Binder changes on a loop tyrosine and its acidic strands: a note on one computational design series

One tyrosine in a target loop meets more of the starting binder than any other target residue does, and much of this note turns on how the binder surrounds it. The target is the carboxypeptidase regulatory-like domain-containing protein from Bacteroidota, and the binder is an 88-residue minibinder.

Target sequence: MKIRNLLWMLLLPALLAGCKTEVIPSGDLFITTRYEGMAENNVEVWVYESWQQFQGYEYLVSGFTNDYGEITFTDLEPGKYYLEAEKEKSSYFVLSKVDSVEIVDGRQTNKILNLESPAK

Starting binder sequence: NLLEQMSEEERRNMIEVMLRRLRQLMRELNDQEAQQQQQQNQQVRQRQRRRQQQQQQQQHVYPFNSEELRALKAIVMRMIEALERLLQ

This is the structural model for those sequences.
Amino acid sequence: MKIRNLLWMLLLPALLAGCKTEVIPSGDLFITTRYEGMAENNVEVWVYESWQQFQGYEYLVSGFTNDYGEITFTDLEPGKYYLEAEKEKSSYFVLSKVDSVEIVDGRQTNKILNLESPAK
Amino acid sequence: NLLEQMSEEERRNMIEVMLRRLRQLMRELNDQEAQQQQQQNQQVRQRQRRRQQQQQQQQHVYPFNSEELRALKAIVMRMIEALERLLQ
């Protein structure tokens, strides 16, 4: 084995060891948003780590559902999360939903948010 | 008094619009507070990773220090709570 090949063999394990990251428990959250049984796109969703953070509007992560009414939040620590979804269709017509979900290590949790129109 | 001239539905709708704006303001103030705290505490990088991705979506940065942000947040929360009581 030549010295250059030996250096490559040592470099590869060192790169793998140097790139070894701590395994952090995490799960993914797949959300679909619906209104009257049909997918609703462009819905803003906020994810909160606790009831206190939800009450104070201190969200962890947010985003908008795509054209299929879908959004995924990745790398969430296991635990209970609070969800808030909203879409302003006009100044006086706002779809919304508040819910909660449990995230489990190593799996994707699927949650359907059935948006509601304002009470009349 | 403008509220007395409006129908009950119109009054409720106006209050809900104000609430949505105040809640959004709270989210923006919380984002700014988190960014300022992250700059002071570099050891918390991994917990702030998702919030850094949100920096591209933040639309407003207010010219307030951390004490001013905390005071403003308290005022905005009191306004939210008062308006919520009017809806109930």

The tyrosine is Y57 of the target. Around it lie the target's loop residues G56, E58 and Y59, and beside it run strands carrying W46, Y48 and three glutamates, E84, E86 and E88. Further along are Y92 and V94. The starting binder covers this surface mainly with its first helix. There R23, M26, R27 and N30 gather around Y57, R20 and R21 face the glutamates, and N13 and V17 rest on Y92. M77 and I80, from the third helix, also meet Y57. All poses and effects below are computed by structure prediction, and none has been measured. Each trial is compared with the working design, the best version so far, which changes only when a trial comes out ahead.

1. Trial 1 makes the change R23K in the binder's first helix. It comes out level with the working design in the prediction, so R23 stays. The arginine lies against target Y57 and hydrogen-bonds to it; the lysine keeps the contact but loses the hydrogen bond. Both side chains are long and positively charged, which may be why the swap costs so little.

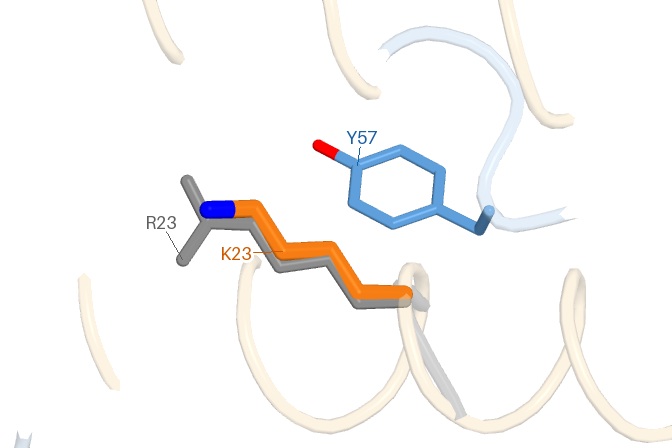
Close-up of R23K beside target residue Y57, with the old side chain in gray, the new one in orange and the target in blue. Dashes in these pictures mark polar contacts in a single prediction; the description keeps to bonds found in a majority of the models.

2. Trial 2 combines Q48R, in a binder loop, with R51A, at the second helix. The pair comes out ahead in the prediction and becomes the working design. Neither the old nor the new residue at 48 has a steady target contact, and R51 only grazes target Y59 and L60 before alanine removes even that. The contacts do not explain the gain, and the two changes cannot be separated.

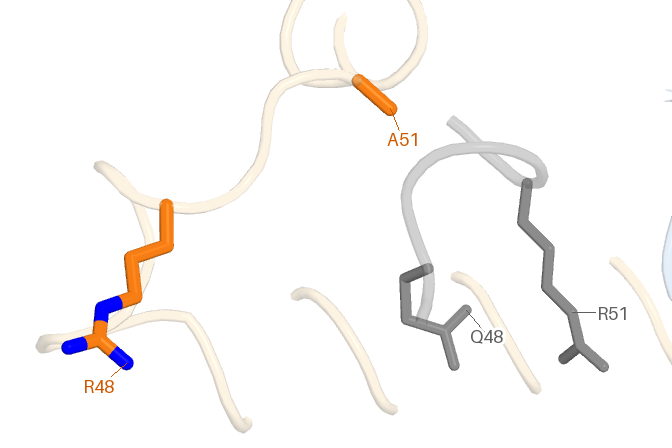
Close-up of Q48R + R51A, with the old binder laid onto the new pose and no target residue close enough to be drawn.

3. Trial 3 makes four changes in the first helix: N13R + Q24E + M26Q + R27N. The prediction puts it far behind, and the working design stands. Before the changes, N13 rests on target Y92, Q24 lightly meets W46, and M26 lies against Y57. R27 does the most, touching W46, Y57 and Y59, hydrogen-bonding to Y48 and pairing its charge with E84. The variant has no reliable predicted placement, so its new contacts cannot be read. Losing the positive charge of R27 next to a glutamate probably hurts, but the other three changes may share the blame.

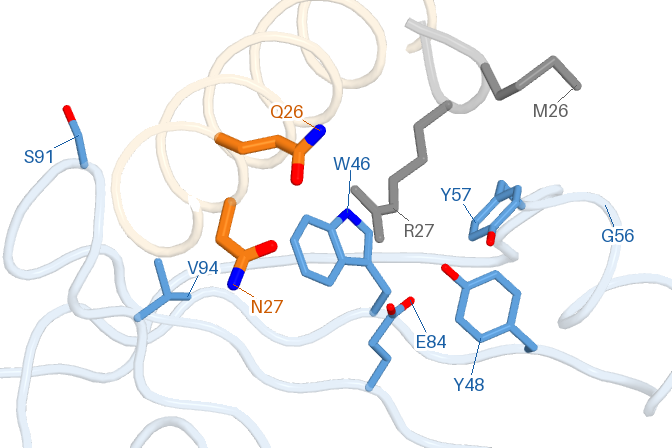
Close-up of M26Q + R27N, with the variant laid onto the earlier pose near target residues W46, Y48, G56, Y57, E84, S91 and V94.

4. Trial 4 tests R20N alone, and the result is a large predicted loss; R20 is kept. In the working design the R20 side chain hydrogen-bonds to the backbone of target S91 and lies against V94. Asparagine instead sits against E86, and the whole pose moves, bringing E16 onto target P118 and V17 onto S91 and V94. These new contacts do not make up the difference. Asparagine is shorter and uncharged, so it is likely a poor substitute beside the target's glutamates.

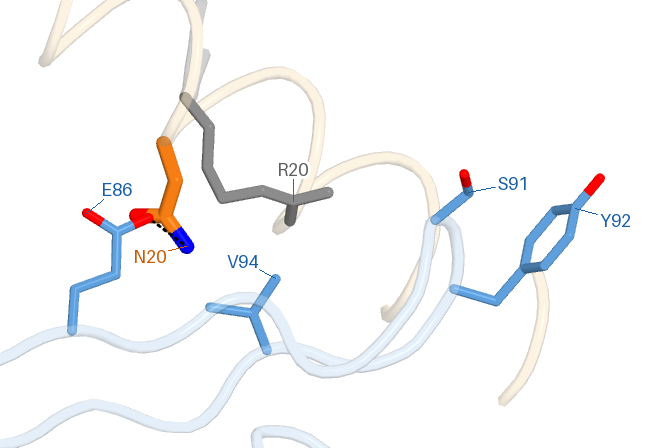
Close-up of R20N near target residues E86, S91, Y92 and V94.

5. Trial 5 places two arginines on the second helix, Q52R + Q53R. In the prediction it is neither ahead nor behind, and both glutamines remain. The glutamines have no steady target contact. In the shifted pose, R52 makes only slight contact with target L60, T74, D75 and L76, while the R53 side chain hydrogen-bonds to the backbone of Y59. Extra contact at this edge brings no predicted benefit, perhaps because long, flexible side chains are costly to hold in place.

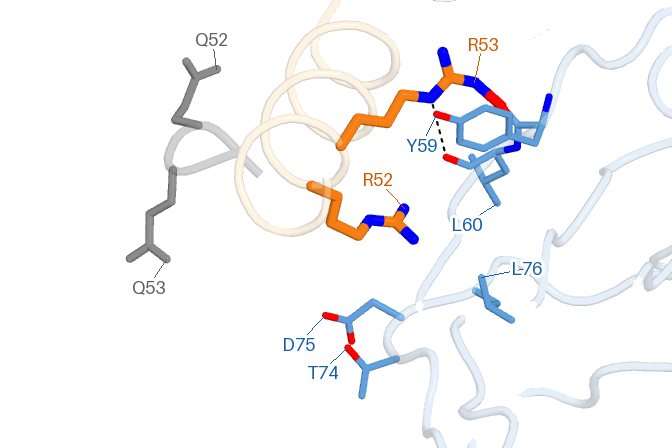
Close-up of Q52R + Q53R, with the old binder laid onto the new pose near target residues Y59, L60, T74, D75 and L76.

6. Trial 6 joins N13Y + V17A in the first helix to Q57S + F64L in a loop. The set comes out ahead in the prediction, and all four changes enter the working design. Like N13 before it, Y13 rests on target Y92. V17 touches Y92 too, but A17 has no steady contact, and the pose shifts. Positions 57 and 64 do not touch the target before or after. An aromatic ring at 13 plausibly suits a tyrosine better than asparagine does, though no single change can be credited.

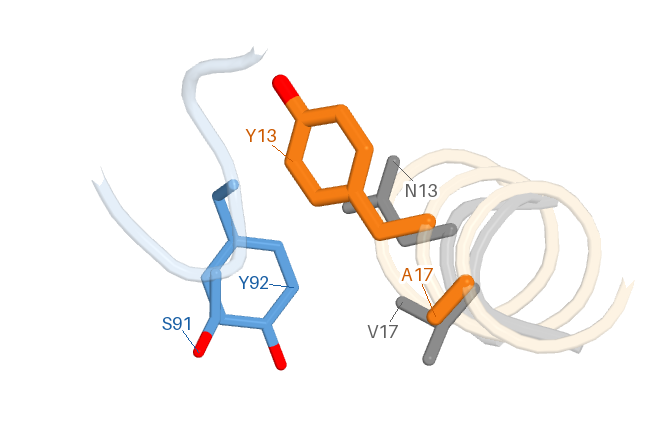
Close-up of N13Y + V17A near target residues S91 and Y92.

7. Trial 7 pairs R20V with R23N. It falls far behind in the prediction, and both arginines are retained. R20 lies against target E86 and V94, and R23 both touches and hydrogen-bonds to Y57. The variant cannot be placed with confidence, so what replaces those contacts is unknown. Two positive charges disappear from a helix that faces several glutamates, a likely source of trouble, but the trial does not show which change matters more.

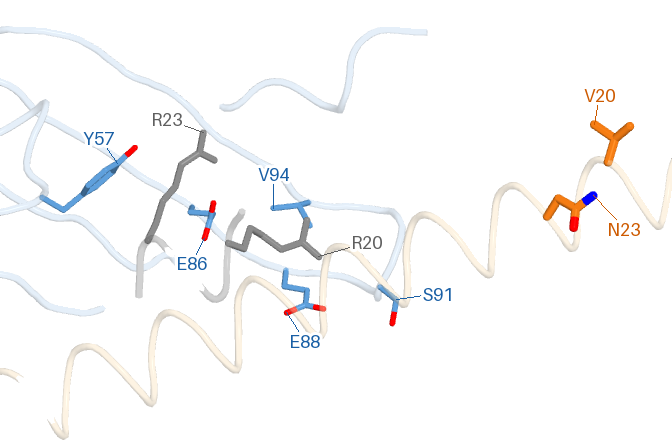
Close-up of R20V + R23N, with the variant laid onto the earlier pose near target residues Y57, E86, E88, S91 and V94.

8. Trial 8 spreads four changes over the binder: R27M + R47E + M77S + I80K. The prediction shows a large loss, and none is adopted. M27 still reaches target W46, Y57 and Y59, but the charge pair between R27 and E84 is gone. S77 loses the contact M77 had with Y57, K80 keeps the one I80 had, and position 47 touches nothing in either version. The pose shifts, and binder R23 turns from its hydrogen bond with Y57 to W46, E84 and E86. Methionine can supply bulk but not charge, which may account for part of the loss.

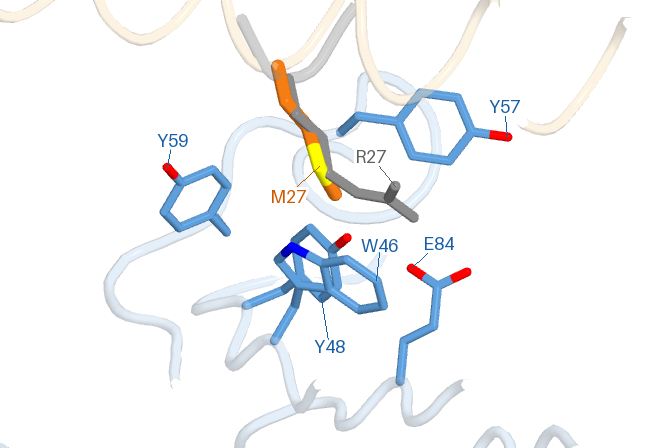
Close-up of R27M near target residues W46, Y48, Y57, Y59 and E84.

9. Trial 9 makes the changes Y13F + R27Q + D31Y + Q46L. It comes out far behind in the prediction, and the working design is unchanged. Y13 rests on target Y92. R27 spans W46, Y57 and Y59 and pairs with E84, while D31 hydrogen-bonds to Y59 and lies against it. Q46, in a loop, has no steady contact. No dependable pose emerges for the variant. Glutamine is polar but uncharged, so it cannot replace R27's pairing with E84; how much each of the other changes costs is unresolved.

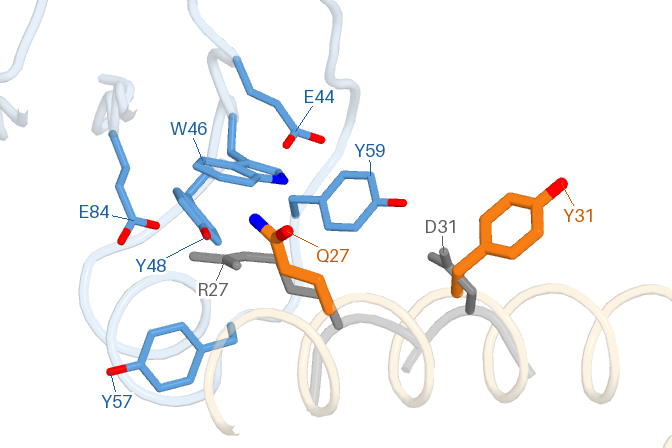
Close-up of R27Q + D31Y, with the variant laid onto the earlier pose near target residues E44, W46, Y48, Y57, Y59 and E84.

10. Trial 10 tests M26Q + R27L + N30E in the first helix with E84N in the binder's third helix. This too is a large predicted loss, and nothing is carried forward. M26 lies against target Y57, as part of R27's wider contact does. The N30 side chain hydrogen-bonds to the backbone of G56 and Y57 and rests on E58, and the binder's own E84 only brushes Y57. The variant's placement is uncertain. One plausible cost is N30E, which sets a negative charge near target E58, but the combination hides its share.

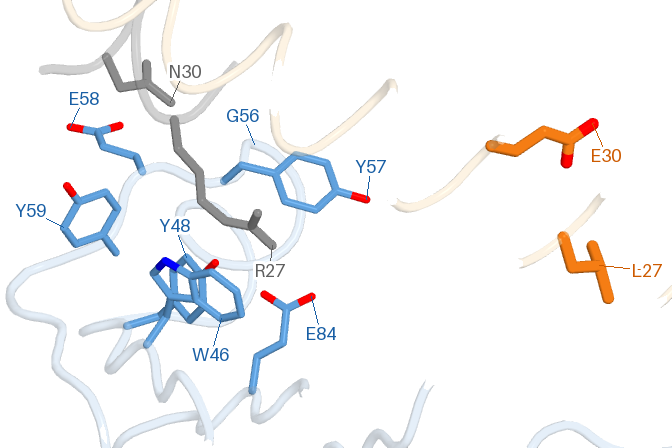
Close-up of R27L + N30E, with the variant laid onto the earlier pose near target residues W46, Y48, G56, Y57, E58, Y59 and E84.

11. Trial 11 changes one residue, M26Y. It lands far behind in the prediction, so methionine stays. M26 lies against target Y57; the tyrosine does the same and also reaches G56. The contact list therefore grows while the predicted result collapses, and contacts alone do not explain it. The bulkier ring may simply fit less well here than a slim, flexible methionine.

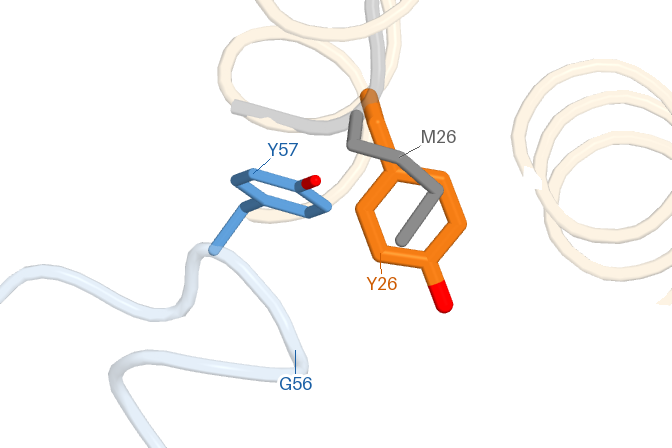
Close-up of M26Y near target residues G56 and Y57.

12. Trial 12 is another single change, R20F. It comes out ahead in the prediction, and F20 joins the working design. R20 lies against target E86 and V94; F20 covers both and adds E88. Nearby, binder E9 now meets A119, the R12 side chain hydrogen-bonds to the backbone of P118, and Y13 moves from Y92 to F93. A large hydrophobic ring probably suits V94, and the gain comes with a wider contact along the helix.

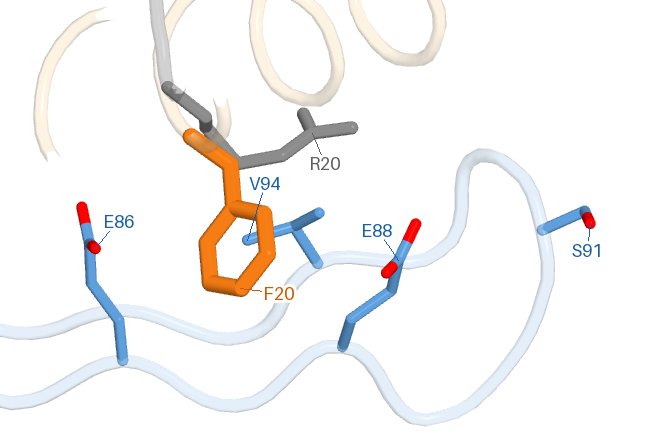
Close-up of R20F near target residues E86, E88, S91 and V94.

13. Trial 13 makes the changes A17V + F20R + A51R + P63D, the first three of which restore starting residues. It comes out behind in the prediction, and the working design holds. A17 rests on target Y92, but V17 has no steady contact. R20 keeps only V94 of the three residues F20 covers, R51 touches L60 slightly, and position 63 meets nothing. As the pose shifts, Y13 leaves F93 for S91 and Y92, and the contacts of E9 and R12 with A119 and P118 vanish. Losing the ring at 20 is a likely contributor, though not an isolated one.

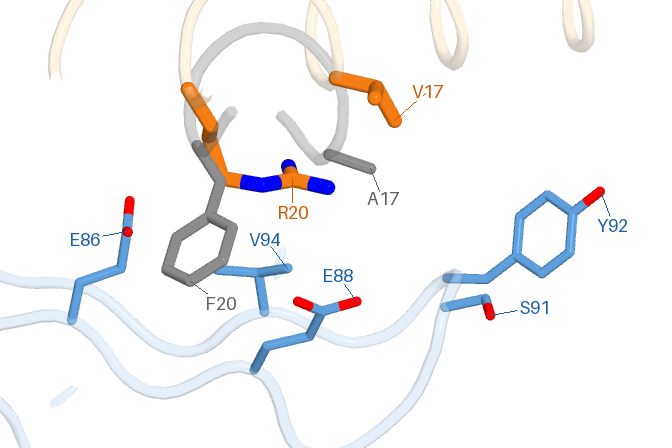
Close-up of A17V + F20R near target residues E86, E88, S91, Y92 and V94.

14. Trial 14 makes the loop change Q59Y. The prediction shows no real difference, and glutamine is kept. Neither side chain has a steady contact with the target, so a larger aromatic group here probably has nothing to act on.

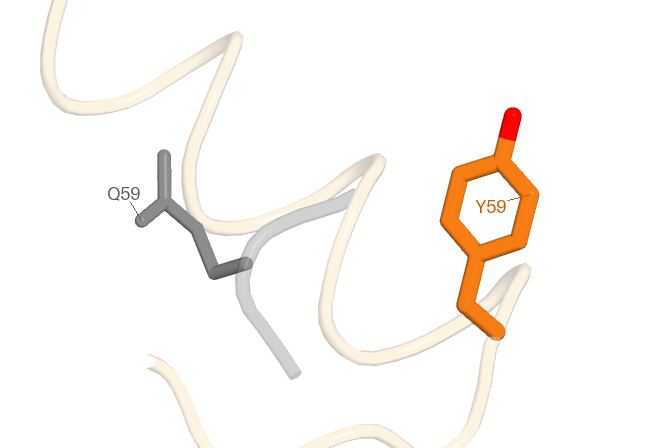
Close-up of Q59Y, with the old binder laid onto the new pose and no target residue close enough to be drawn.

15. Trial 15 returns to position 20 with F20Y. It is predicted to perform about as well as the working design, which keeps phenylalanine. Both rings lie against target E86, E88 and V94. The two differ by a single hydroxyl group, which the site seems to tolerate without rewarding.

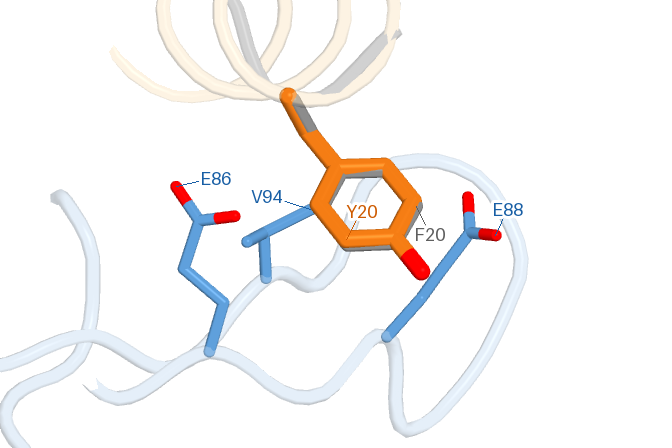
Close-up of F20Y near target residues E86, E88 and V94.

16. Trial 16 combines R12T + Y13F + E16R + N30M, all in the first helix. It is far behind in the prediction, and all four are dropped. The R12 side chain hydrogen-bonds to the backbone of target P118 and K120, Y13 covers F93, P118 and A119, and E16 rests on P118. N30 holds the backbone of G56 and Y57 through its side chain. The variant yields no trustworthy pose. Threonine is much shorter than arginine, and methionine cannot replace the polar role of N30, so either could contribute.

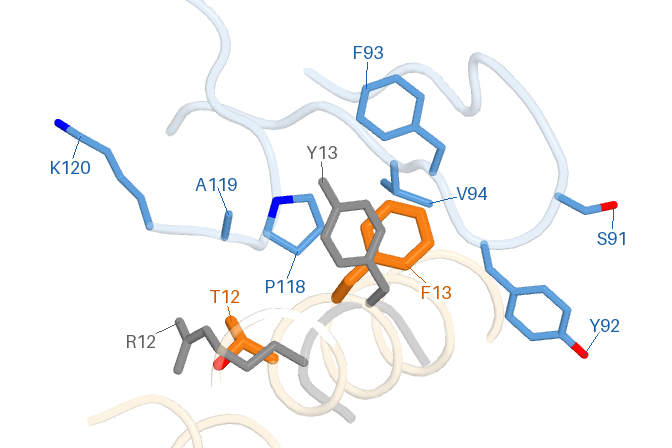
Close-up of R12T + Y13F, with the variant laid onto the earlier pose near target residues S91, Y92, F93, V94, P118, A119 and K120.

17. Trial 17 tests Q52R without a partner. It comes out even with the working design, and glutamine remains. Neither residue has a steady target contact, so the added charge probably has too little nearby to work with.

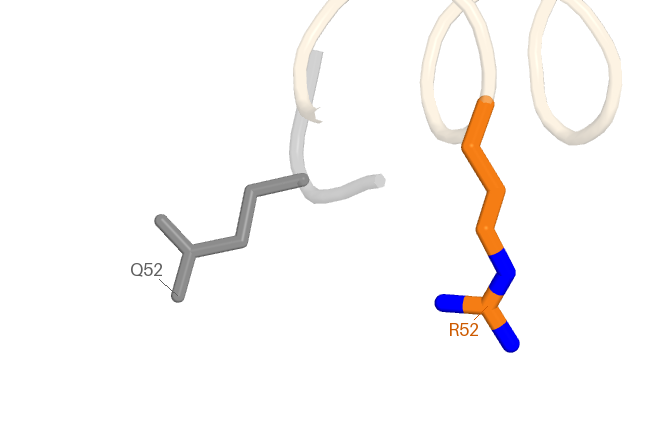
Close-up of Q52R, with the old binder laid onto the new pose and no target residue close enough to be drawn.

The best design overall is the one set by trial 12. It carries N13Y + V17A + R20F + Q48R + R51A + Q57S + F64L relative to the start, and is predicted to be far ahead of it.

Final binder sequence: NLLEQMSEEERRYMIEAMLFRLRQLMRELNDQEAQQQQQQNQQVRQRRRRAQQQQQSQQHVYPLNSEELRALKAIVMRMIEALERLLQ

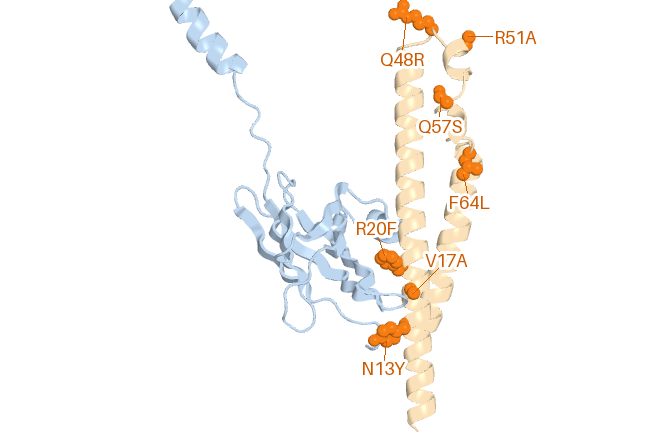
The whole final complex, with the target in pale blue, the binder in pale orange and the side chains that differ from the start as orange spheres.

What this target wants, as far as these predictions go, is a first helix that meets three kinds of surface at once. Around Y57, they favor methionine at 26, since tyrosine alone there is a large predicted loss, and a long, positively charged residue at 23, where lysine does about as well as arginine. They also favor arginine at 27, beside W46 and E84: asparagine, methionine, glutamine and leucine all fall far behind, though always alongside other changes. N30 and D31 are best left alone on the same mixed evidence.

At position 20, facing E86, E88 and V94, the predictions favor a large aromatic side chain. Phenylalanine beats arginine, tyrosine matches phenylalanine, and asparagine does badly; valine also fails, but only together with R23N. Tyrosine at 13 and alanine at 17 belong to a favored set without being proven singly. R12 and E16 reach P118 in the final model, and their replacements fail only as a group.

The things to avoid are uncharged replacements for R27, a small polar residue at 20 and a bulky ring at 26. Additions at 52, 53 and 59 bring no predicted gain, so effort is better spent on the first helix. The benefit of Q48R + R51A remains unexplained by contacts, a reminder that a contact list is only part of the prediction.